User: The target is an LLM-partnered FMN reductase of the CE1759 family, from Corynebacterium, and the binder is a nanobody.

Target sequence: MRSLVIVTAGLSTPSTTRALADTLSTATSAHLHARGDEAQVTVIELRQLAAELALAMTDWLAPTPLLDAAKESLIAADGLIAVSPVFQGSYSGLFKMFFDTLDPHALDGLPTLIAATGGSHRHALVLDYALRPLLNYLHATVVPTGVYQAAEELAAAPEVANPALAARIDRASGELTDLMAARHMHSVL

Starting nanobody: QVQLQESGGGLVQPGGSLRLSCAASGFTINVYQMNWVRQAPGEGREWVSSITSRGADTYYADSVKGRFTIARDNVKNTLYLLMDSLKSDDTAVYYCARDNGGSDEFDEGLASWGQGTQVTVSS

This is the structural model for those sequences.
């Protein structure tokens, strides 16, 4: 049994960011199952924490029980999938705020898959210039393959399968699973 | 309301031992890096020890390494500092501090809200 935590910063209903997070979670769970393992998935929707994130940033005396429970799941995790929409050319404010509340060692060595959603494919580099530096600073072990999904490409050809995106999802989730397997053996030994 | 309350200080002779306690309320102690800091009269605050959230790794200032042990009890929501082989240089008010994230500067992210507990090492 492996603990897989999903952090998603989507705001809409339905959320394309959450849909991508769910797809990545399903793909990672399938890779774990193929290895004879199982995933216990916990989803952290940051919009449900927005008020406590603001309190954590501005009033250290205020209790944040929902944020604390989310952090408890994260510090016990064997793997992380972190997904943000692109807002203003970067990760969302909620995405940044959540990671800003963590202590410097909260993600040490944690196998991590990063992903983002946006309106345009021109923002695909957001993974490498914004998300990856943030998670690397926190000492997460970020897998080489990040996943970007552009909504404009789906709107232009809604019936067309996207085999390149599907292949990239499979590769990223496989890389995450490989690290989660190595991490578990290391922790046991 | 988030609170931290230190206790367990006192007067000891050199070579003696003490166990400090820090009771936390209003938050879950194990999801934060927790720290001990101390302040001698007329001095700034000095970092003493830390215990991380993930992995529960422990770190110590060189001046206390091998003599002090940081620990926490997640059921009691309490942080401890076991101090052995005490020296006169260890005389200070000891505070526990929660790391609140966000800062590159170690001191800027630490919050201590208790009154502290006095440790006095005197021959």
């Amino acid at each position: 049994m492996r603990s897989l935590v999903i952090v998603t910063a989507g705001l809409s209903t339905p959320s394309t960011t959450r849909a991508l997070a769910d797809t990545l979670s399903t793909a990672t769970s399938a890779h774990l199952h193929a290895r004879g393992d199982e995933a216990q998935v916990t989803v952290i929707e940051l919009r449900q924490l927005a008020a406590e994130l603001a309190l954590a940033m501005t009033d250290w005396l205020a209790p944040t029980p929902l944020l604390d429970a989310a952090k408890e799941s994260l510090i016990a995790a064997d793997g992380l999938i972190a997904v943000s929409p692109v807002f203003q050319g970067s990760y969302s404010g909620l995405f940044k705020m959540f990671f800003d509340t963590l202590d410097p060692h909260a993600l040490d060595g944690l196998p991590t898959l990063i992903a983002a959603t946006g309106g345009s494919h021109r923002h695909a580099l957001v993974l490498d210039y914004a998300l990856r530096p943030l998670l690397n600073y926190l000492h997460a072990t970020v897998v080489p393959t990040g996943v970007y999904q552009a909504a404009e490409e789906l709107a232009a050809a809604p019936e067309v399968a996207n085999p390149a995106l599907a292949a990239r999802i499979d590769r990223a989730s496989g890389e995450l699973t490989d690290l989660m397997a190595a991490r578990h053996m290391h922790s046991v030994l | 309301q988030v609170q931290l309350q230190e206790s367990g200080g006192g007067l000891v002779q050199p070579g003696g031992s003490l166990r400090l306690s820090c009771a936390a309320s209003g938050f879950t102690i194990n999801v934060y890096q927790m720290n001990w800091v101390r302040q001698a009269p007329g001095e700034g605050r000095e970092w003493v020890s830390s215990i991380t959230s993930r992995g529960a790794d422990t770190y110590y200032a060189d001046s206390v390494k091998g003599r002090f042990t940081i620990a926490r009890d997640n059921v009691k929501n309490t942080l401890y500092l076991l101090m052995d082989s005490l020296k006169s240089d260890d005389t200070a008010v000891y505070y526990c501090a929660r790391d609140n994230g966000g800062s590159d500067e170690f001191d800027e992210g630490l919050a201590s809200w208790g009154q502290g507990t006095q440790v006095t090492v005197s021959s």

How does this design sit on the target?

Reply: Every structure and binding outcome here comes from computation rather than experiment. Numbering is sequential along each chain, not by an antibody scheme.

CDR1 lies against the target helix bearing Asp68, Lys71 and Glu72. CDR2 covers target Ile75 and the loop from Asp103 to Leu110. CDR3 reaches target Trp60, Asp100 and Tyr137, while framework residues Val2 and Trp113 rest against target Leu61.

User: Binder Gly102, in CDR3, shares a backbone hydrogen bond with target Asp100. Would the G102P mutant bind less well than the starting design?

Reply: No, it is predicted to bind about as well, and the parent sequence stays. Proline lacks an amide hydrogen and loses the bond, but binder Leu110 replaces Ala111 against target Trp60, a shift that may compensate.

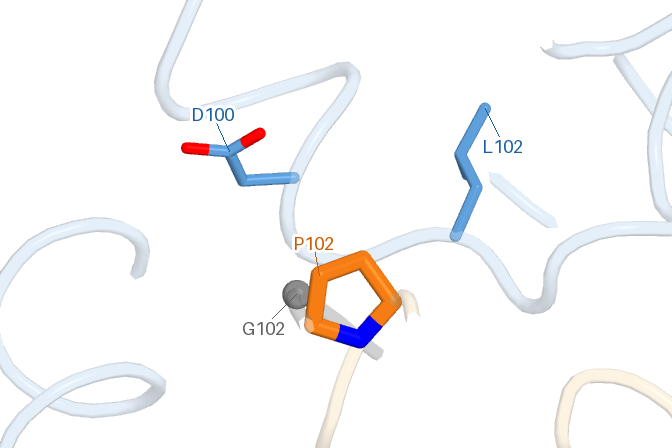
G102P near target Asp100 and Leu102, with the old side chain gray, the new one orange and target residues blue. In every panel, a dashed line is a polar contact in that particular model; only those that persist from model to model count as bonds in the text.

User: Is G102E, replacing that same hydrogen-bonded glycine, favourable or unfavourable for binding?

Reply: Unfavourable, by prediction. The backbone bond disappears and glutamate only grazes target Tyr137. Since proline tolerates losing that bond, the cost may come from placing negative charge near target Asp100.

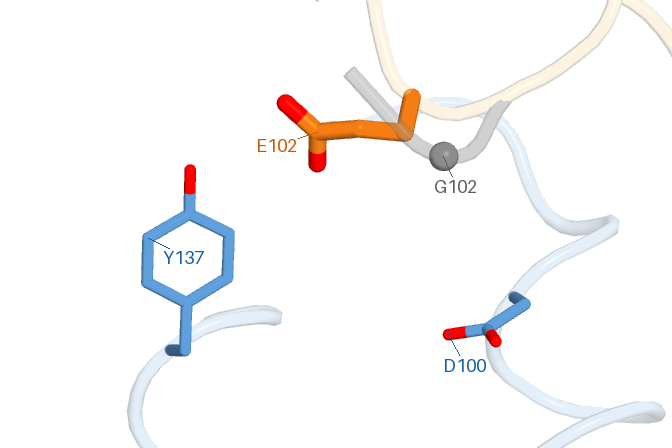
G102E with target Asp100 and Tyr137.

User: Binder Gly55, in CDR2, has no consistent target contact. How does G55R alter recognition?

Reply: Predicted recognition improves, and this mutant becomes the parent sequence. Arg55 lies against target Asp108, although binder Ser53 loses its packing with target Ile75. A long, positive side chain probably suits this acidic spot.

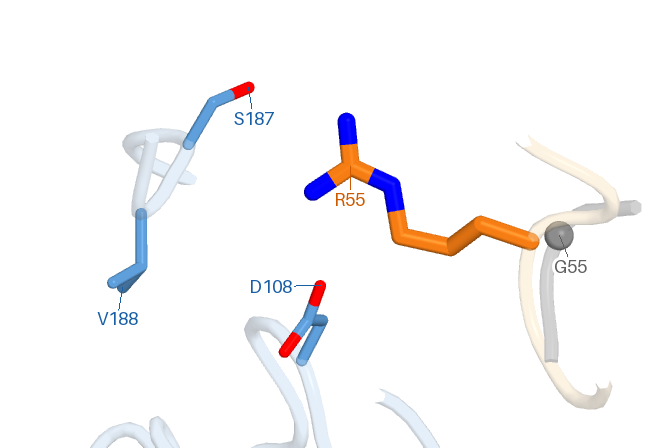
G55R with target Asp108, Ser187 and Val188.

User: In CDR3, Arg98 hydrogen-bonds to the backbone of target Trp60, and binder Asp99 brushes target Asp103 and Pro104. Would switching to R98H with D99N improve our hit?

Reply: No, it is a predicted setback. His98 hardly reaches Trp60, Asn99 has no lasting contact, and binder Trp113 leaves target Trp60 and Leu61. These losses seem to outweigh a new backbone bond between binder Gly102 and target Leu102, though neither substitution can be blamed alone.

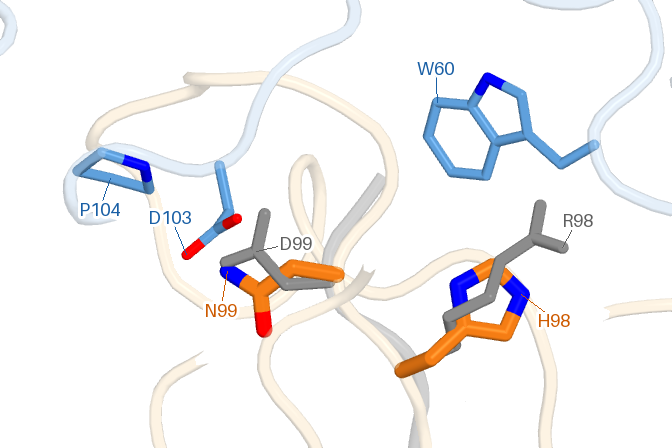
R98H and D99N with target Trp60, Asp103 and Pro104.

User: Binder Ser53, in CDR2, hydrogen-bonds to target Asp103. Would S53L bind less well than the parent sequence?

Reply: Yes, far less well in the prediction. Leucine contacts target Ile75, Asp103 and Ala106, but the hydrogen bond goes, as does some packing by binder Val31 and Tyr32. Its bulk may push CDR1 out of place.

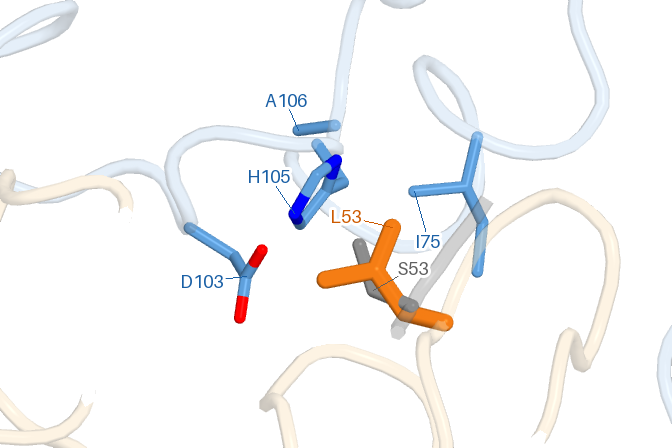
S53L with target Ile75, Asp103, His105 and Ala106.

User: Binder Arg55 rests against target Asp108. Is R55K favourable or unfavourable?

Reply: Neither; it is modelled as neutral, so arginine stays. Lysine keeps the Asp108 contact, while binder Trp113 loses its packing with target Trp60. Either long, positive side chain seems to serve.

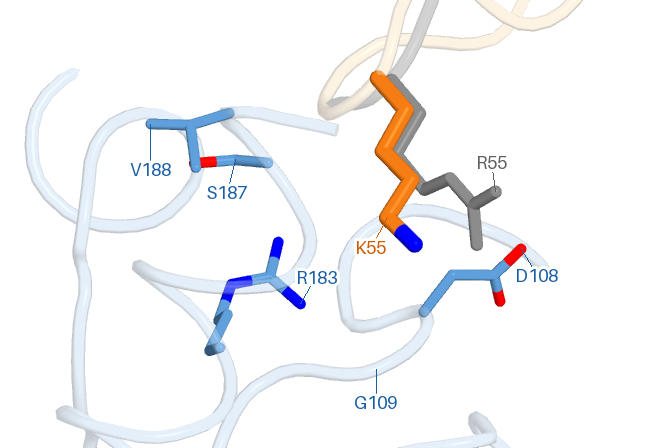
R55K with target Asp108, Gly109, Arg183, Ser187 and Val188.

User: In CDR3, Arg98 hydrogen-bonds to the target's Trp60 backbone, and binder Asp104 to target Tyr137. What do R98Q and D104F together do to recognition?

Reply: Computed recognition worsens greatly. Gln98 only skims Trp60, and Phe104 finds no stable partner. Binder Gly102 and Trp113 also lose their contacts, although binder Asn30 gains one with target Ile75. Losing several CDR3 hydrogen bonds at once is the likely cause, with each substitution's share unknown.

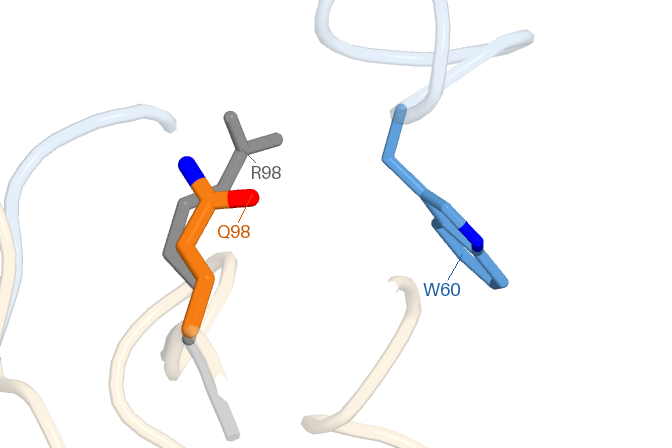
R98Q with target Trp60.

User: Tyr32, in CDR1, packs against and hydrogen-bonds to target Asp68. Gly101, in CDR3, lightly touches target Asp100, Thr101 and Leu102. Would adopting Y32W with G101L improve our hit?

Reply: Yes, an improvement is predicted, and both enter the parent sequence. Trp32 keeps the Asp68 bond and meets target Leu67 and Lys71, while Leu101 settles against target Met57, Asp100 and Thr101. The added nonpolar surface plausibly outweighs the loss of binder Arg54's bonds to the target backbone at Ile75 and Ala77. This pair alone cannot show which substitution matters more.

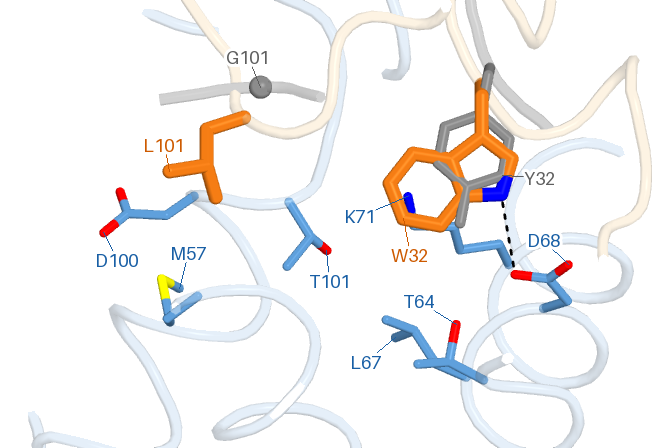
Y32W and G101L with target Met57, Thr64, Leu67, Asp68, Lys71, Asp100 and Thr101.

User: Binder Trp32 now contacts target Leu67, Asp68 and Lys71. Would W32G weaken binding?

Reply: No, expected binding is about the same, and Trp32 stays. Glycine gives up those contacts, but binder Arg54 regains its bonds to the target backbone, which may offset the loss. This hints that Leu101 supplies the preceding gain.

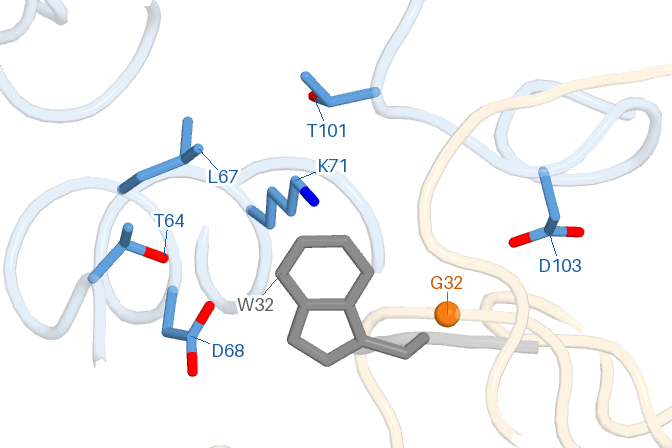
W32G with target Thr64, Leu67, Asp68, Lys71, Thr101 and Asp103.

User: Binder Gly26, in CDR1, just grazes target Pro63. Is G26T favourable or unfavourable?

Reply: It is predicted to be unfavourable. Threonine touches Pro63 just as faintly, so the contacts do not explain the result. The loop may need a backbone shape that glycine adopts more easily.

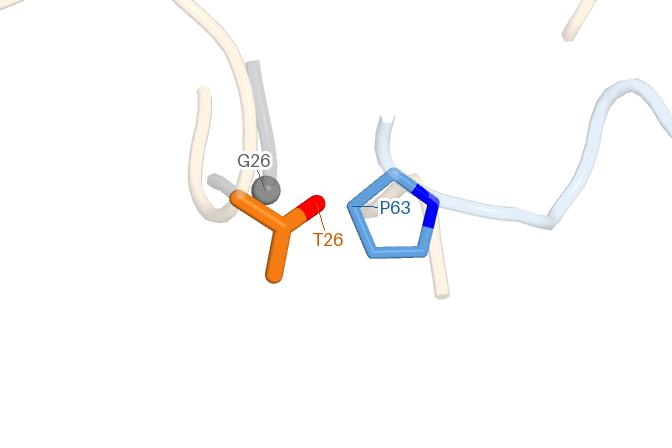
G26T with target Pro63.

User: Binder Gly26 sits by target Pro63, and binder Leu101 against target Met57, Asp100 and Thr101. How does G26A with L101K alter recognition?

Reply: Recognition worsens in the model. Ala26 packs against Pro63, but Lys101 retains only a faint touch on Asp100. Lost leucine packing is a plausible cause, though replacing Gly26 may also cost something.

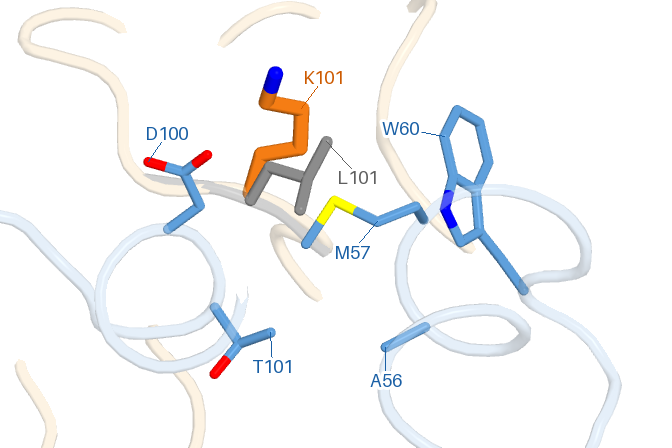
L101K with target Ala56, Met57, Trp60, Asp100 and Thr101.

User: Binder Ser53 hydrogen-bonds to target Asp103 through both backbone and side chain. Would swapping the parent sequence for the S53T mutant improve our hit?

Reply: Yes, it is a computed improvement, and it is carried forward. Threonine keeps the side-chain bond and packs against target Ile75 and Asp103, although some packing elsewhere in CDR1 and CDR2 is lost. Its methyl group probably fills a small space while preserving the hydroxyl that leucine lacks.

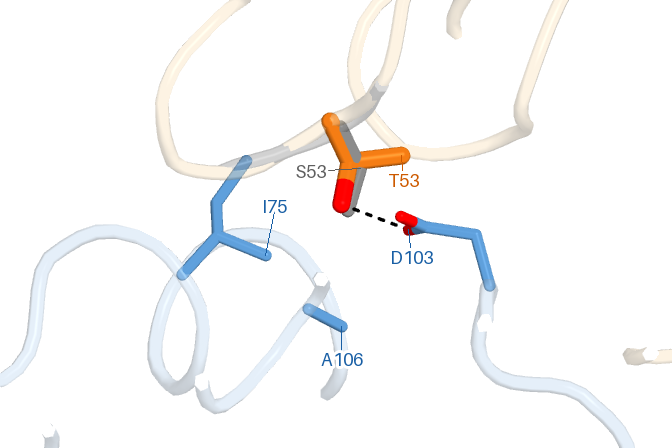
S53T with target Ile75, Asp103 and Ala106.

User: Binder Thr53 holds target Ile75 and Asp103. Its neighbour Arg54 lies on target Ile75, Ala106 and Leu110, near the like-charged Arg183. Would T53Y with R54M bind less well?

Reply: Yes, predicted binding is far weaker. Tyr53 hydrogen-bonds to the target's Lys71 backbone, and Met54 meets target Leu74, Ile75 and Ala106. However, the side-chain bond to Asp103 goes, and binder Thr52 leaves target His105. Crowding at position 53 would fit the leucine result, but removing Arg54 may contribute.

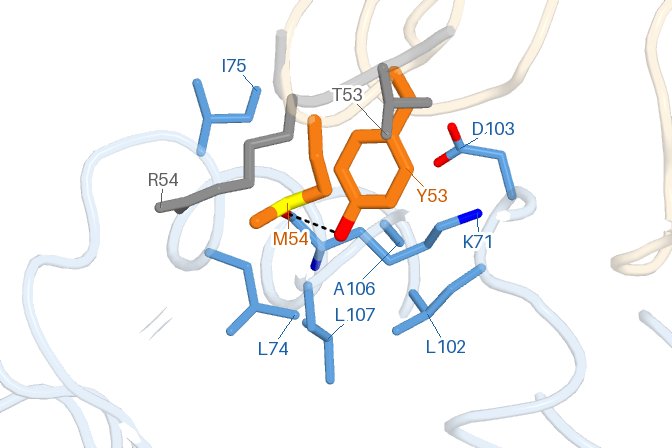
T53Y and R54M with target Lys71, Leu74, Ile75, Leu102, Asp103, Ala106 and Leu107.

User: In CDR1, Asn30 brushes target Glu72 and Ile75, while Trp32 touches target Leu67 and hydrogen-bonds to Asp68. Is N30R with W32Y favourable or unfavourable?

Reply: The prediction is unfavourable. Arg30 forms a salt bridge with Glu72 and Tyr32 keeps the Asp68 bond, but binder Val31 loses its backbone bond to target Lys71, and binder Leu110 leaves target Trp60. The salt bridge may not repay that rearrangement.

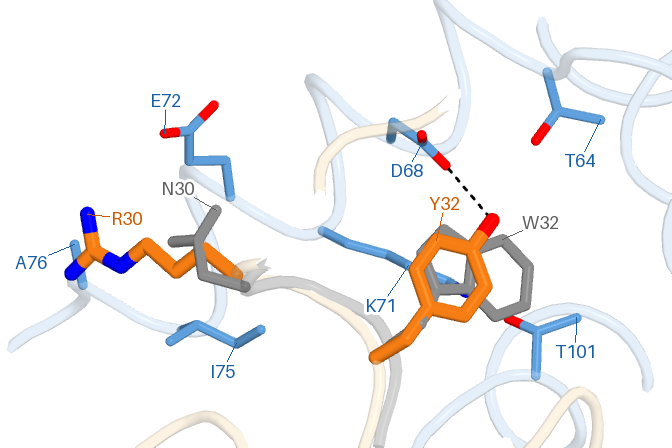
N30R and W32Y with target Thr64, Asp68, Lys71, Glu72, Ile75, Ala76 and Thr101.

User: How does W32Y alone, replacing the tryptophan beside target Leu67 and Asp68, alter recognition?

Reply: Predicted recognition is essentially unchanged, so Trp32 stays. Tyrosine hydrogen-bonds to target Thr64 and Asp68, and binder Arg98 regains its bond to target Trp60, perhaps balancing the lost Leu67 contact. This points to N30R as the liability in the previous pair, and again to G101L as the useful half of its own pair.

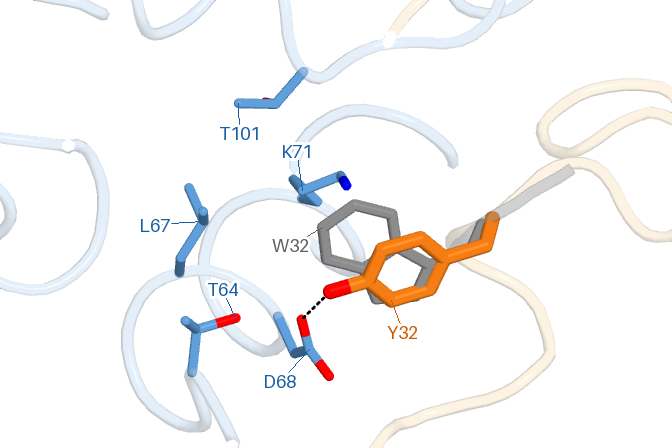
W32Y with target Thr64, Leu67, Asp68, Lys71 and Thr101.

User: Which design ranks best overall?

Reply: The mutant carrying Y32W, S53T, G55R and G101L. It is predicted to bind far better than the start, and its interface is modelled with confidence.

Its sequence: QVQLQESGGGLVQPGGSLRLSCAASGFTINVWQMNWVRQAPGEGREWVSSITTRRADTYYADSVKGRFTIARDNVKNTLYLLMDSLKSDDTAVYYCARDNLGSDEFDEGLASWGQGTQVTVSS

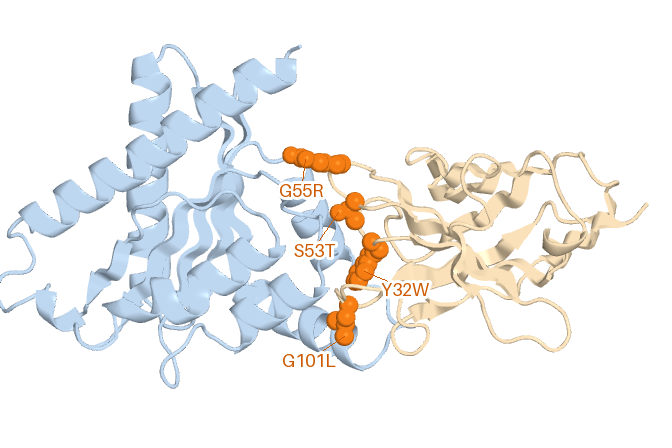
The whole final complex, with the target pale blue, the binder pale orange and side chains that differ from the start as orange spheres.

User: What does this target want from a binder?

Reply: The predictions favour a small hydroxyl-bearing residue at binder position 53, preferably threonine, to meet target Asp103 and Ile75. They favour arginine or lysine at 55, beside target Asp108, and, on less direct evidence, a nonpolar leucine at 101, against target Met57 and Thr101.

Around these, binder Val2 holds target Leu61, Thr28 and Val31 engage the target's Asp68 helix, and binder Arg54 covers target Ile75 and Ala106. In CDR3, Asn100 meets target Trp60 and Asp104 bonds to target Tyr137. Binder position 32 is tolerant, accepting tryptophan, tyrosine or glycine, and 102 accepts glycine or proline.

The predictions disfavour bulk at binder position 53, glutamate at 102, threonine at 26 and probably arginine at 30. Replacing binder Arg54, Arg98, Asp99 or Asp104 also looks risky, though that evidence comes only from paired substitutions.